# Design review: a nanobody against a uL11 C-terminal domain protein

The target is the large ribosomal subunit protein uL11 C-terminal domain-containing protein.

Target sequence: MLEERNHMSARNETPHVINQTLGVPKCNGSWEESTENLTMDQVKQIAEKQADRLTGATLFARCREVMGTCVAMRVRVEGLEPKEALKQMKEGAFEAHFA

Starting nanobody, numbered sequentially along the chain: QVKLEESGGGLVQAGGSLRLSCAASGSTSSIALMGWFRQAPGKEREFVADIVIRFGVTYYADSVKGRFTIYRDNYKNTVYLQMNSLKPEDTAVYYCNALLSITGKRYWGQGTQVTVSS

Computed backbone of the complex, before any changes:
């Protein structure tokens, strides 16, 4: 009986963990609103929490998966729209975070 | 430990221009974004524009695209909002905002009034 009260099927999903990290119940779906932003350190924390649900072999790859979810949720990363942040990451911009 | 000082607000006729300035001081190397929000009487505060300090990338609310330009100085400690073709609907208190790269914490300026008369 006690264990049944702790089952919530959606609370470990990556979008939910992103919302918890942002401190919001639900992300706004507009790029014109700038309140939803994750730092790269926050992306790393989410990737670590979600390791059992992510497929990337490295932290770098798992962070890119989290940032892909940010595209769908319209959450910025380091102030950038996630597609631009992913491009900058591929070009080496955040490599100090992944040494 | 970041302090934001705004200037450049005032009264202007419709069709006119103003330039807002926001000077950041303190631990400015940790700032990821600087930008502007505005709040008109009886309305919620709304995003206007921001600039990603590291990359120079800018974002604008649809209501100001083509009329407003955000840019930073060569030392990246001051951002400006050039406001052209001003409309009475742009009347608001404009707030500078800075977002820190490590903590995700936002700092706000005190606000500067912009009033556009018809």
């Amino acid at each position: 009986m006690l264990e049944e009260r702790n089952h919530m099927s959606a609370r470990n999903e990556t979008p939910h963990v992103i919302n918890q990290t942002l401190g919001v119940p639900k992300c706004n779906g507009s790029w014109e609103e700038s309140t939803e932003n994750l730092t790269m350190d926050q992306v790393k924390q989410i990737a670590e929490k979600q390791a059992d649900r992510l497929t990337g072999a490295t932290l770098f790859a798992r962070c890119r998966e989290v940032m892909g979810t940010c595209v769908a949720m319209r959450v910025r990363v380091e102030g950038l729209e996630p597609k631009e942040a992913l491009k900058q990451m591929k070009e080496g911009a955040f490599e100090a975070h992944f040494a | 430990q970041v302090k934001l000082e705004e200037s450049g607000g005032g009264l202007v006729q419709a069709g006119g221009s103003l330039r807002l300035s926001c000077a950041a001081s303190g631990s400015t190397s940790s700032i990821a974004l600087m930008g502007w929000f505005r709040q008109a009487p009886g309305k919620e505060r709304e995003f206007v524009a921001d600039i990603v300090i590291r990359f120079g990338v800018t974002y604008y609310a649809d209501s100001v695209k083509g009329r407003f330009t955000i840019y930073r100085d060569n030392y990246k400690n001051t951002v400006y909002l050039q406001m052209n073709s001003l409309k009475p609907e742009d009347t608001a208190v404009y707030y500078c905002n800075a977002l820190l790269s490590i903590t995700g914490k936002r700092y706000w300026g005190q606000g500067t009034q912009v009033t556009v008369s018809s």

Every structure and binding outcome described here is a computational prediction, not a measurement.

## Val52 to Tyr and Tyr59 to Trp

In the binder's CDR2, Val52 rests against target Gly79 and Leu80, while Tyr59 contacts target Arg76 and Glu81 and hydrogen-bonds to the Glu81 backbone. Enlarging both gives a poorer predicted binder, so the starting design remains the parent. The mutant has no reliable placement on the target. Crowding at position 52 or loss of the Tyr59 hydroxyl could be responsible.

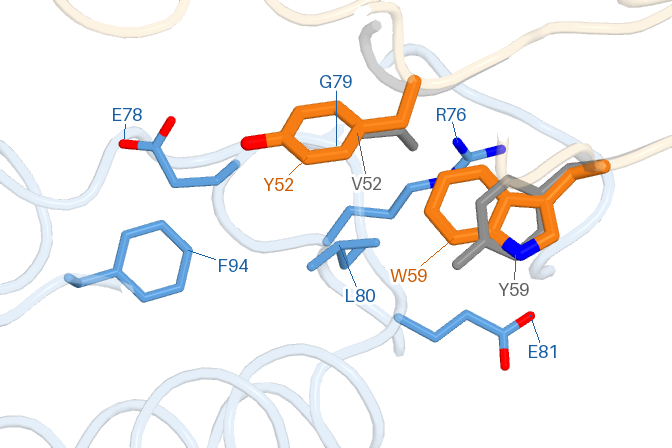
Val52 to Tyr and Tyr59 to Trp, overlaid on the parent's pose, with old side chains gray, new ones orange and target residues, including Arg76, Leu80 and Glu81, blue. Here and below, any dashes link polar atoms that lie close in one sampled model; only those that persist from model to model count as bonds in the text.

## Leu33 to Asn and Arg54 to Phe

Leu33 in CDR1 lies against target Gly79, and Arg54 in CDR2 hydrogen-bonds to the backbone of target Ala93. This mutant is a poorer predicted binder than the parent. Its contacts are too uncertain to read, though a phenylalanine side chain cannot donate hydrogen bonds as arginine can, which may matter here.

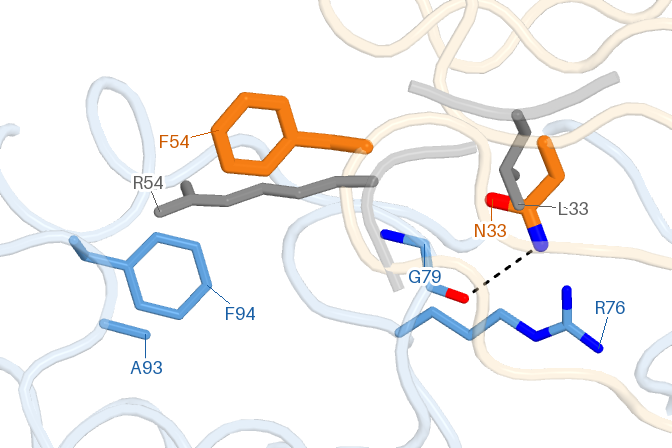
Leu33 to Asn and Arg54 to Phe, with target Arg76, Gly79, Ala93 and Phe94.

## Gly56 to Asp and Val57 to Lys

Of these CDR2 neighbors, Gly56 has no consistent target contact and Val57 leans on target Leu80. The result is a better predicted binder, which becomes the parent. Asp56 also finds no steady partner, Lys57 keeps the Leu80 contact, and binder Leu33 loosens from target Gly79. The contacts do not explain the gain. Possibly aspartate restrains the loop, or lysine suits the acidic surroundings of Leu80.

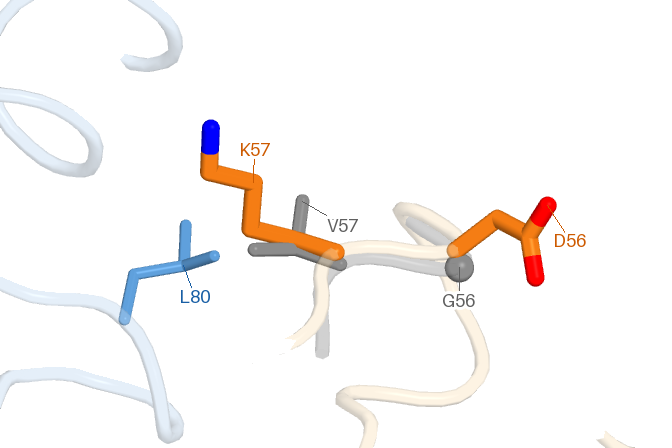
Gly56 to Asp and Val57 to Lys, with target Leu80.

## Asp50 to Glu and Phe55 to Tyr

In CDR2, Asp50 forms a salt bridge with target Arg76, and Phe55 nestles against target Leu80, Gln88, Ala93 and Phe94. The mutant is a far poorer predicted binder, with no dependable pose. Both changes are conservative, but a longer acid may misalign the salt bridge, and a hydroxyl may fit badly in the largely nonpolar patch around the ring.

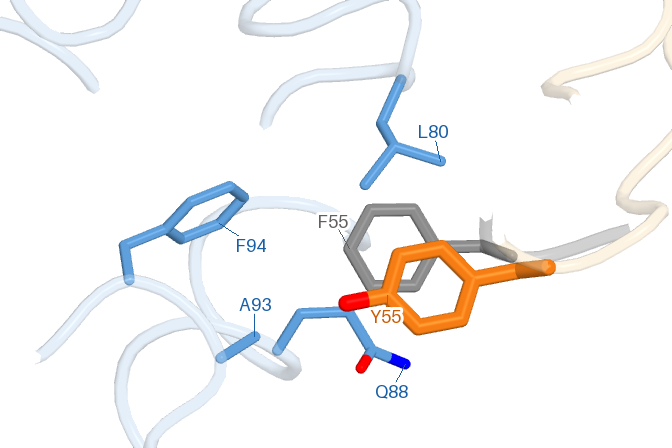
Phe55 to Tyr, overlaid on the parent's pose beside target Leu80, Gln88, Ala93 and Phe94.

## Phe55 to Asn and Gly104 to Thr

Binder Phe55 covers the patch around target Leu80 and Phe94, while Gly104 in CDR3 only grazes target Thr39. Replacing them yields a much poorer predicted binder whose position is unresolved. A small, polar asparagine probably cannot stand in for the ring, although a branched residue in place of glycine could also disturb CDR3.

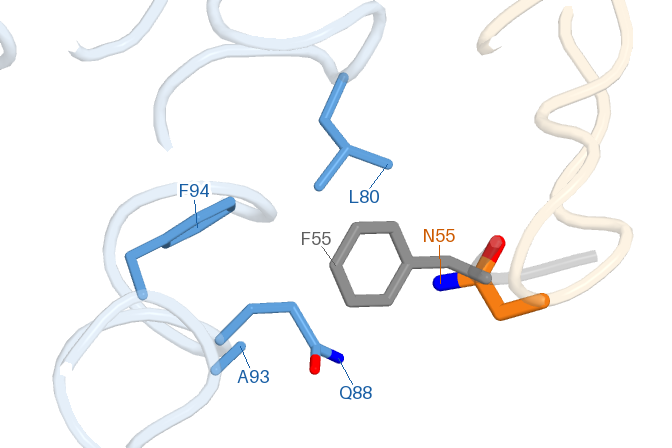
Phe55 to Asn, placed in the parent's pose among target Leu80, Gln88, Ala93 and Phe94.

## Arg54 to Phe and Phe55 to Gln

Binder Arg54 touches target Ala93 and bonds to its backbone, and Phe55 meets the same alanine along with target Leu80, Gln88 and Phe94. With both mutated, the design is a far poorer predicted binder. No convincing complex emerges, which suggests that a ring moved one position earlier does not make up for what the original pair supplies.

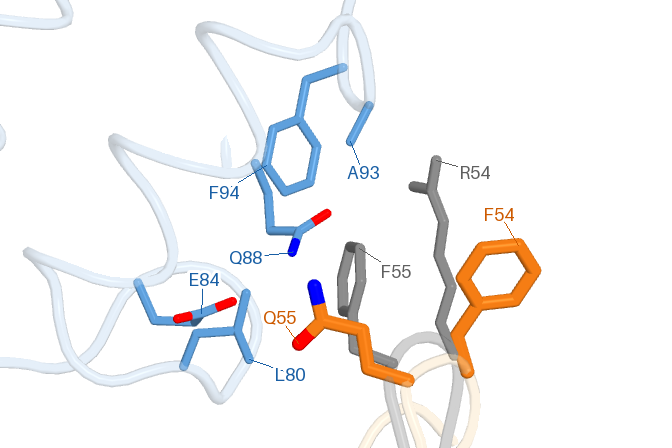
Arg54 to Phe and Phe55 to Gln, superimposed on the parent's pose near target Leu80, Gln88, Ala93 and Phe94.

## Phe55 to Tyr and Gly104 to Ala

This mutant adds a hydroxyl to binder Phe55, on the target's Leu80 and Phe94 patch, and a methyl group to binder Gly104, at the edge of target Thr39. It is a poorer predicted binder and cannot be placed with confidence. Either site may be short of room. The loss is smaller than when Tyr55 accompanies Glu50, hinting that the partner mutation matters too.

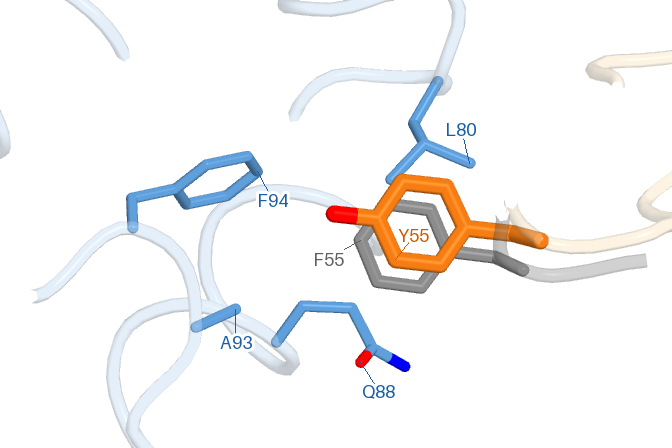
Phe55 to Tyr, with target Leu80, Gln88, Ala93 and Phe94.

## Leu33 to Ser and Leu99 to Ile

In the parent, Leu33 only brushes target Arg76 and Gly79, and Leu99 in CDR3 sits against target Asn37. The pair makes a better predicted binder, and both mutations carry forward. Ser33 has no lasting target contact, while Ile99 stays on Asn37. Binder Arg106 now approaches target Arg76, a like-charge pairing that offers no obvious benefit. The gain may instead come from shedding an underused hydrophobic side chain or from isoleucine steadying CDR3.

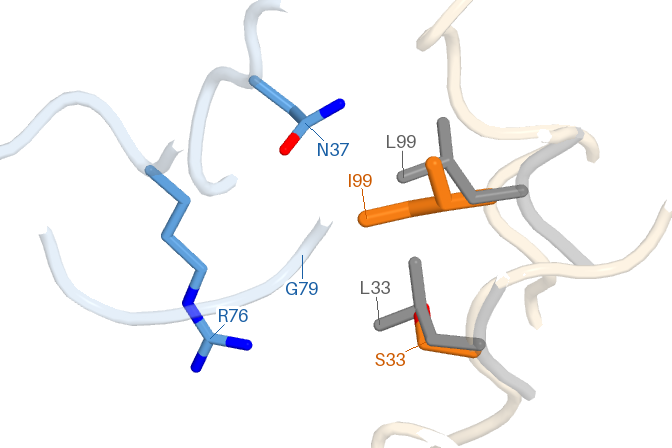
Leu33 to Ser and Leu99 to Ile, with target Asn37, Arg76 and Gly79.

## Arg54 to Glu and Gly104 to Leu

Binder Arg54 bonds to the backbone of target Ala93, and binder Gly104 now makes a backbone hydrogen bond to target Asn37. A far poorer predicted binder results, lacking a trustworthy pose. Glutamate's side chain cannot donate to a backbone carbonyl and brings negative charge to an acidic surface. Leucine may also prevent the close approach that glycine allows.

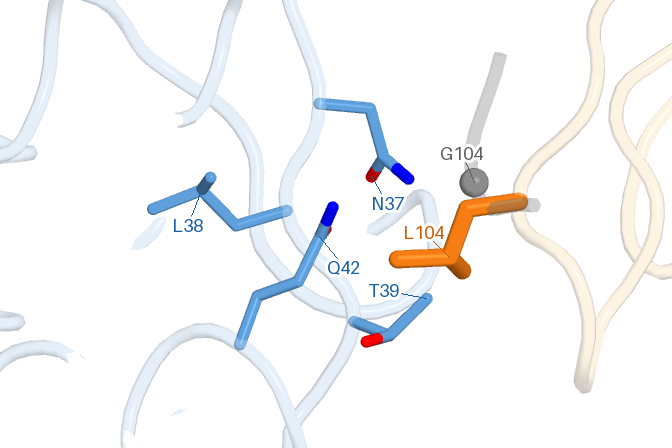
Gly104 to Leu, overlaid on the parent's pose with target Asn37, Leu38, Thr39 and Gln42.

## Ala32 to Leu and Ile102 to Thr

Ala32 in CDR1 has no regular contact with the target, and Ile102 in CDR3 just reaches target Thr39. This mutant is a better predicted binder and takes over as the parent. Leu32 lies against target Glu78, whereas Thr102 has no steady partner. Leucine plausibly helps by reaching the nonpolar stem of the glutamate, though a more polar residue at 102 may contribute.

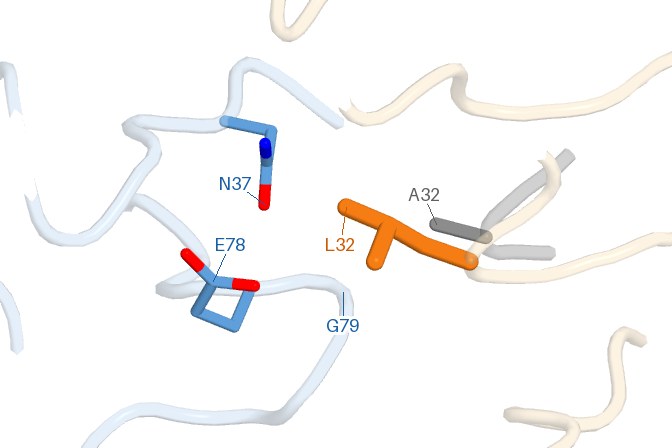
Ala32 to Leu, with target Asn37, Glu78 and Gly79.

## Leu32 to Gly and Lys57 to Phe

Binder Leu32 contacts target Glu78, and binder Lys57 contacts target Leu80. Changing both produces a much poorer predicted binder, with no well-defined binding mode. Glycine removes the side chain that reaches Glu78 and may loosen CDR1. Phenylalanine removes a positive charge and may be too bulky beside Leu80.

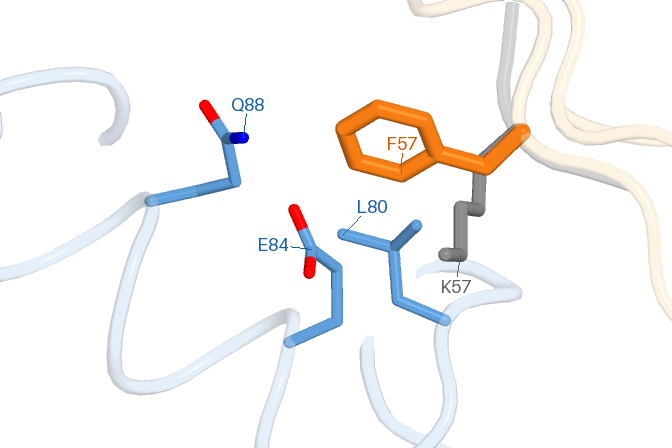
Lys57 to Phe, set in the parent's pose near target Leu80, Glu84 and Gln88.

## Leu32 to Val and Phe55 to Ile

The parent's Leu32 rests on target Glu78, and its Phe55 spans target Leu80, Gln88, Ala93 and Phe94. The mutant is a far poorer predicted binder. Val32 still reaches Glu78, but Ile55 touches target Leu80, Glu84 and Gln88, leaving Ala93 and Phe94. Binder Arg54 gains contact with Phe94 and loses its bond to Ala93, and framework Phe47 loses a backbone hydrogen bond with target Glu32. These shifts suggest that position 55 needs the ring's shape as well as its hydrophobicity.

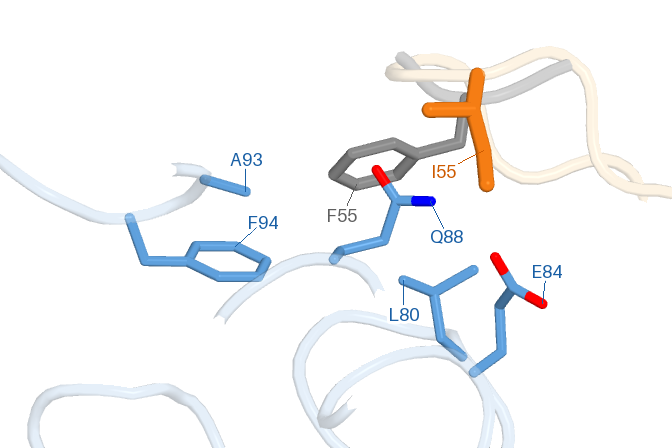
Phe55 to Ile, with target Leu80, Glu84, Gln88, Ala93 and Phe94.

## Tyr59 to His and Arg106 to Asn

Binder Tyr59 lies across target Arg76, Leu80 and Glu81 and bonds to the Glu81 backbone. Arg106 in CDR3 touches target Thr35 and bonds to its backbone, close to target Arg76. The mutations give a far poorer predicted binder with an uncertain pose. The shorter side chains may miss those backbone bonds, outweighing any relief of repulsion between the arginines.

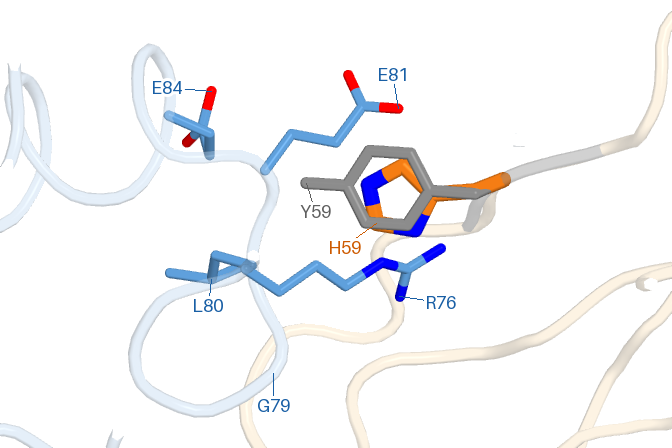
Tyr59 to His, superimposed on the parent's pose near target Arg76, Leu80 and Glu81.

## Asp50 to Asn and Phe55 to Tyr

Binder Asp50 pairs with target Arg76, and binder Phe55 occupies the patch by target Ala93 and Phe94. This combination is a much poorer predicted binder, and its contacts cannot be assigned reliably. Asparagine keeps aspartate's size but cannot form a salt bridge, which probably adds to any cost of the hydroxyl at 55.

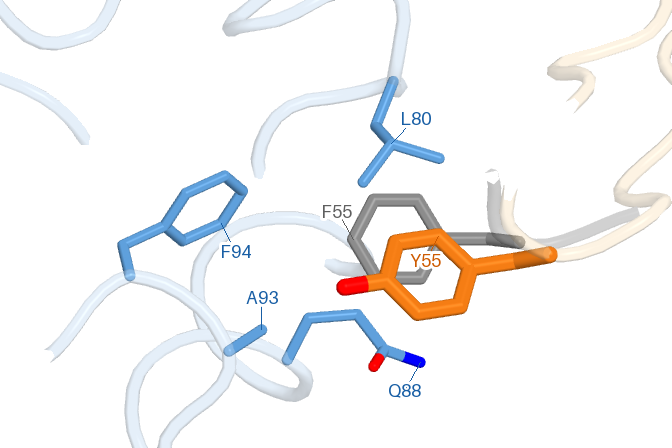
Phe55 to Tyr, laid onto the parent's pose with target Leu80, Gln88, Ala93 and Phe94.

## Phe55 to Trp and Tyr59 to Lys

Both binder rings touch target Leu80, with Phe55 extending to target Gln88, Ala93 and Phe94, and Tyr59 to target Arg76 and Glu81. Their replacement leaves a far poorer predicted binder without a settled pose. Tryptophan may be too large for its site, while lysine gives up a flat packing surface and could repel Arg76.

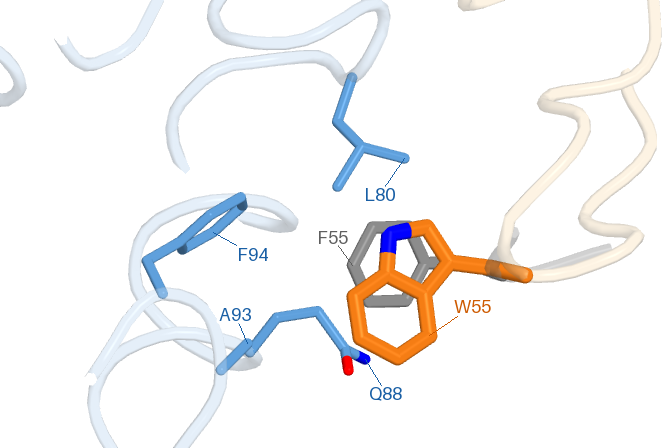
Phe55 to Trp, with target Leu80, Gln88, Ala93 and Phe94.

## Asp56 to Gly and Lys57 to Val

These mutations restore the starting residues at binder Asp56, which has no consistent target contact, and Lys57, which touches target Leu80. The reversion is a poorer predicted binder. Gly56 remains without a partner, and Val57 contacts target Glu84 as well as Leu80, so lost packing is not an evident cause. Asp56 and Lys57 are again favored as a pair, perhaps through loop shape or charge.

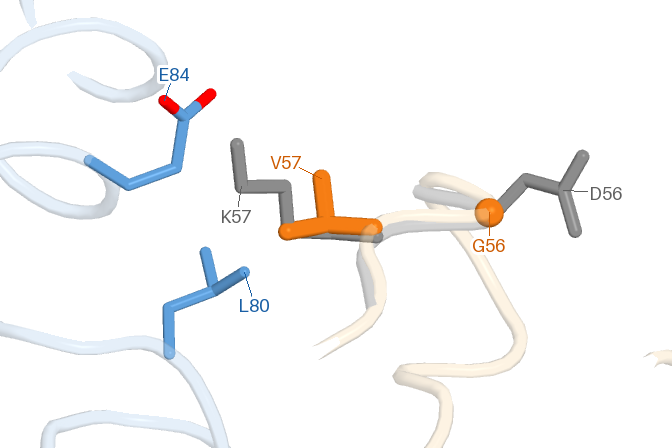
Asp56 to Gly and Lys57 to Val, with target Leu80 and Glu84.

## Phe55 to Tyr and Ser101 to Arg

Binder Phe55 sits among target Leu80, Gln88, Ala93 and Phe94, and Ser101 in CDR3 skims target Thr39. Compared with the parent, the mutant is a poorer predicted binder. Arg101 gains a salt bridge with target Glu78, but Tyr55 retains only Leu80 and Gln88, and binder Arg54 loses both its packing and its hydrogen bond at Ala93. The new bridge apparently fails to offset CDR2's withdrawal from Ala93 and Phe94.

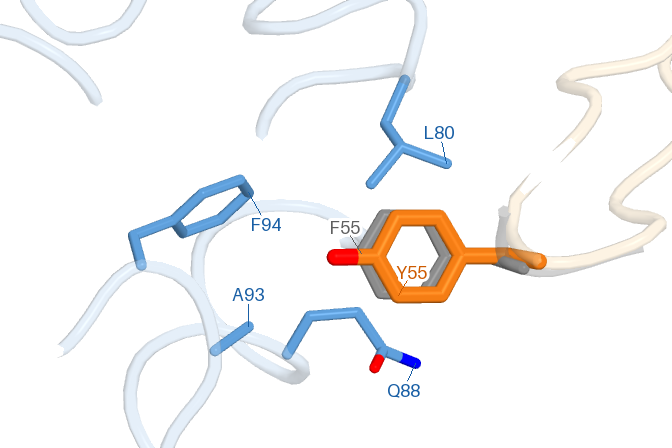
Phe55 to Tyr, shown with target Leu80, Gln88, Ala93 and Phe94.

## Leu32 to Ala and Ser33 to Val

In CDR1, Leu32 meets target Glu78, while Ser33 has no steady target contact. This mutant is a poorer predicted binder, and the parent stands. Ala32 falls short of Glu78, and Val33 only grazes target Gly79. Binder Gly104 loses its bond to target Asn37, and binder Arg106 is no longer close to target Arg76. The result fits a useful role for Leu32, although Val33 may share the cost.

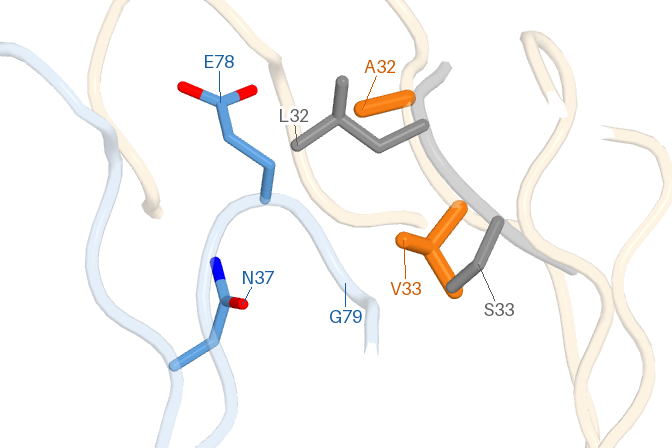
Leu32 to Ala and Ser33 to Val, with target Asn37, Glu78 and Gly79.

## The resulting design and what the predictions favor

The best design overall combines Ala32 to Leu, Leu33 to Ser, Gly56 to Asp, Val57 to Lys, Leu99 to Ile and Ile102 to Thr. It is a far better predicted binder than the starting nanobody, and its interface is modelled with moderate confidence.

Final sequence: QVKLEESGGGLVQAGGSLRLSCAASGSTSSILSMGWFRQAPGKEREFVADIVIRFDKTYYADSVKGRFTIYRDNYKNTVYLQMNSLKPEDTAVYYCNAILSTTGKRYWGQGTQVTVSS

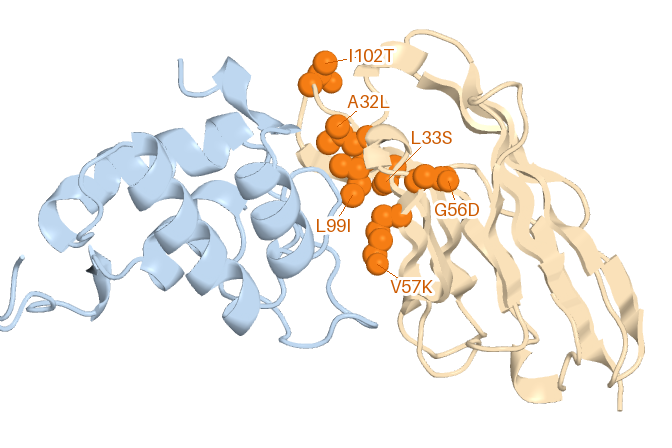
The whole final complex, with the target pale blue, the binder pale orange and side chains that differ from the start as orange spheres.

The predictions favor keeping the core of CDR2 intact. That means a short acid at binder position 50 for target Arg76, a compact valine at 52 against target Gly79 and Leu80, and arginine at 54 for the backbone of target Ala93. It also means phenylalanine at 55 against target Leu80, Gln88, Ala93 and Phe94, and tyrosine at 59 across target Arg76, Leu80 and Glu81.

Around this core, the favored binder has a leucine at 32 that reaches target Glu78, Asp56 paired with Lys57, and small polar residues at 33 and 102. In CDR3, Ile99 and the Gly104 backbone engage target Asn37, while Lys105 and Arg106 bond to the backbones of target Leu22 and Thr35, respectively. Framework Phe37 meets target Thr35, and framework Phe47 and Asp62 meet target Glu32. Lys105 and these framework residues remain untested.

Because every mutant changes two residues, preferences at single positions are inferences. The most consistent warning is against replacing binder Phe55: every mutant with Tyr, Trp, Ile, Asn or Gln there is a poorer predicted binder. The predictions also discourage altering the length or charge of binder Asp50, giving up the hydrogen bonds of Arg54 or Tyr59, and adding a side chain at Gly104.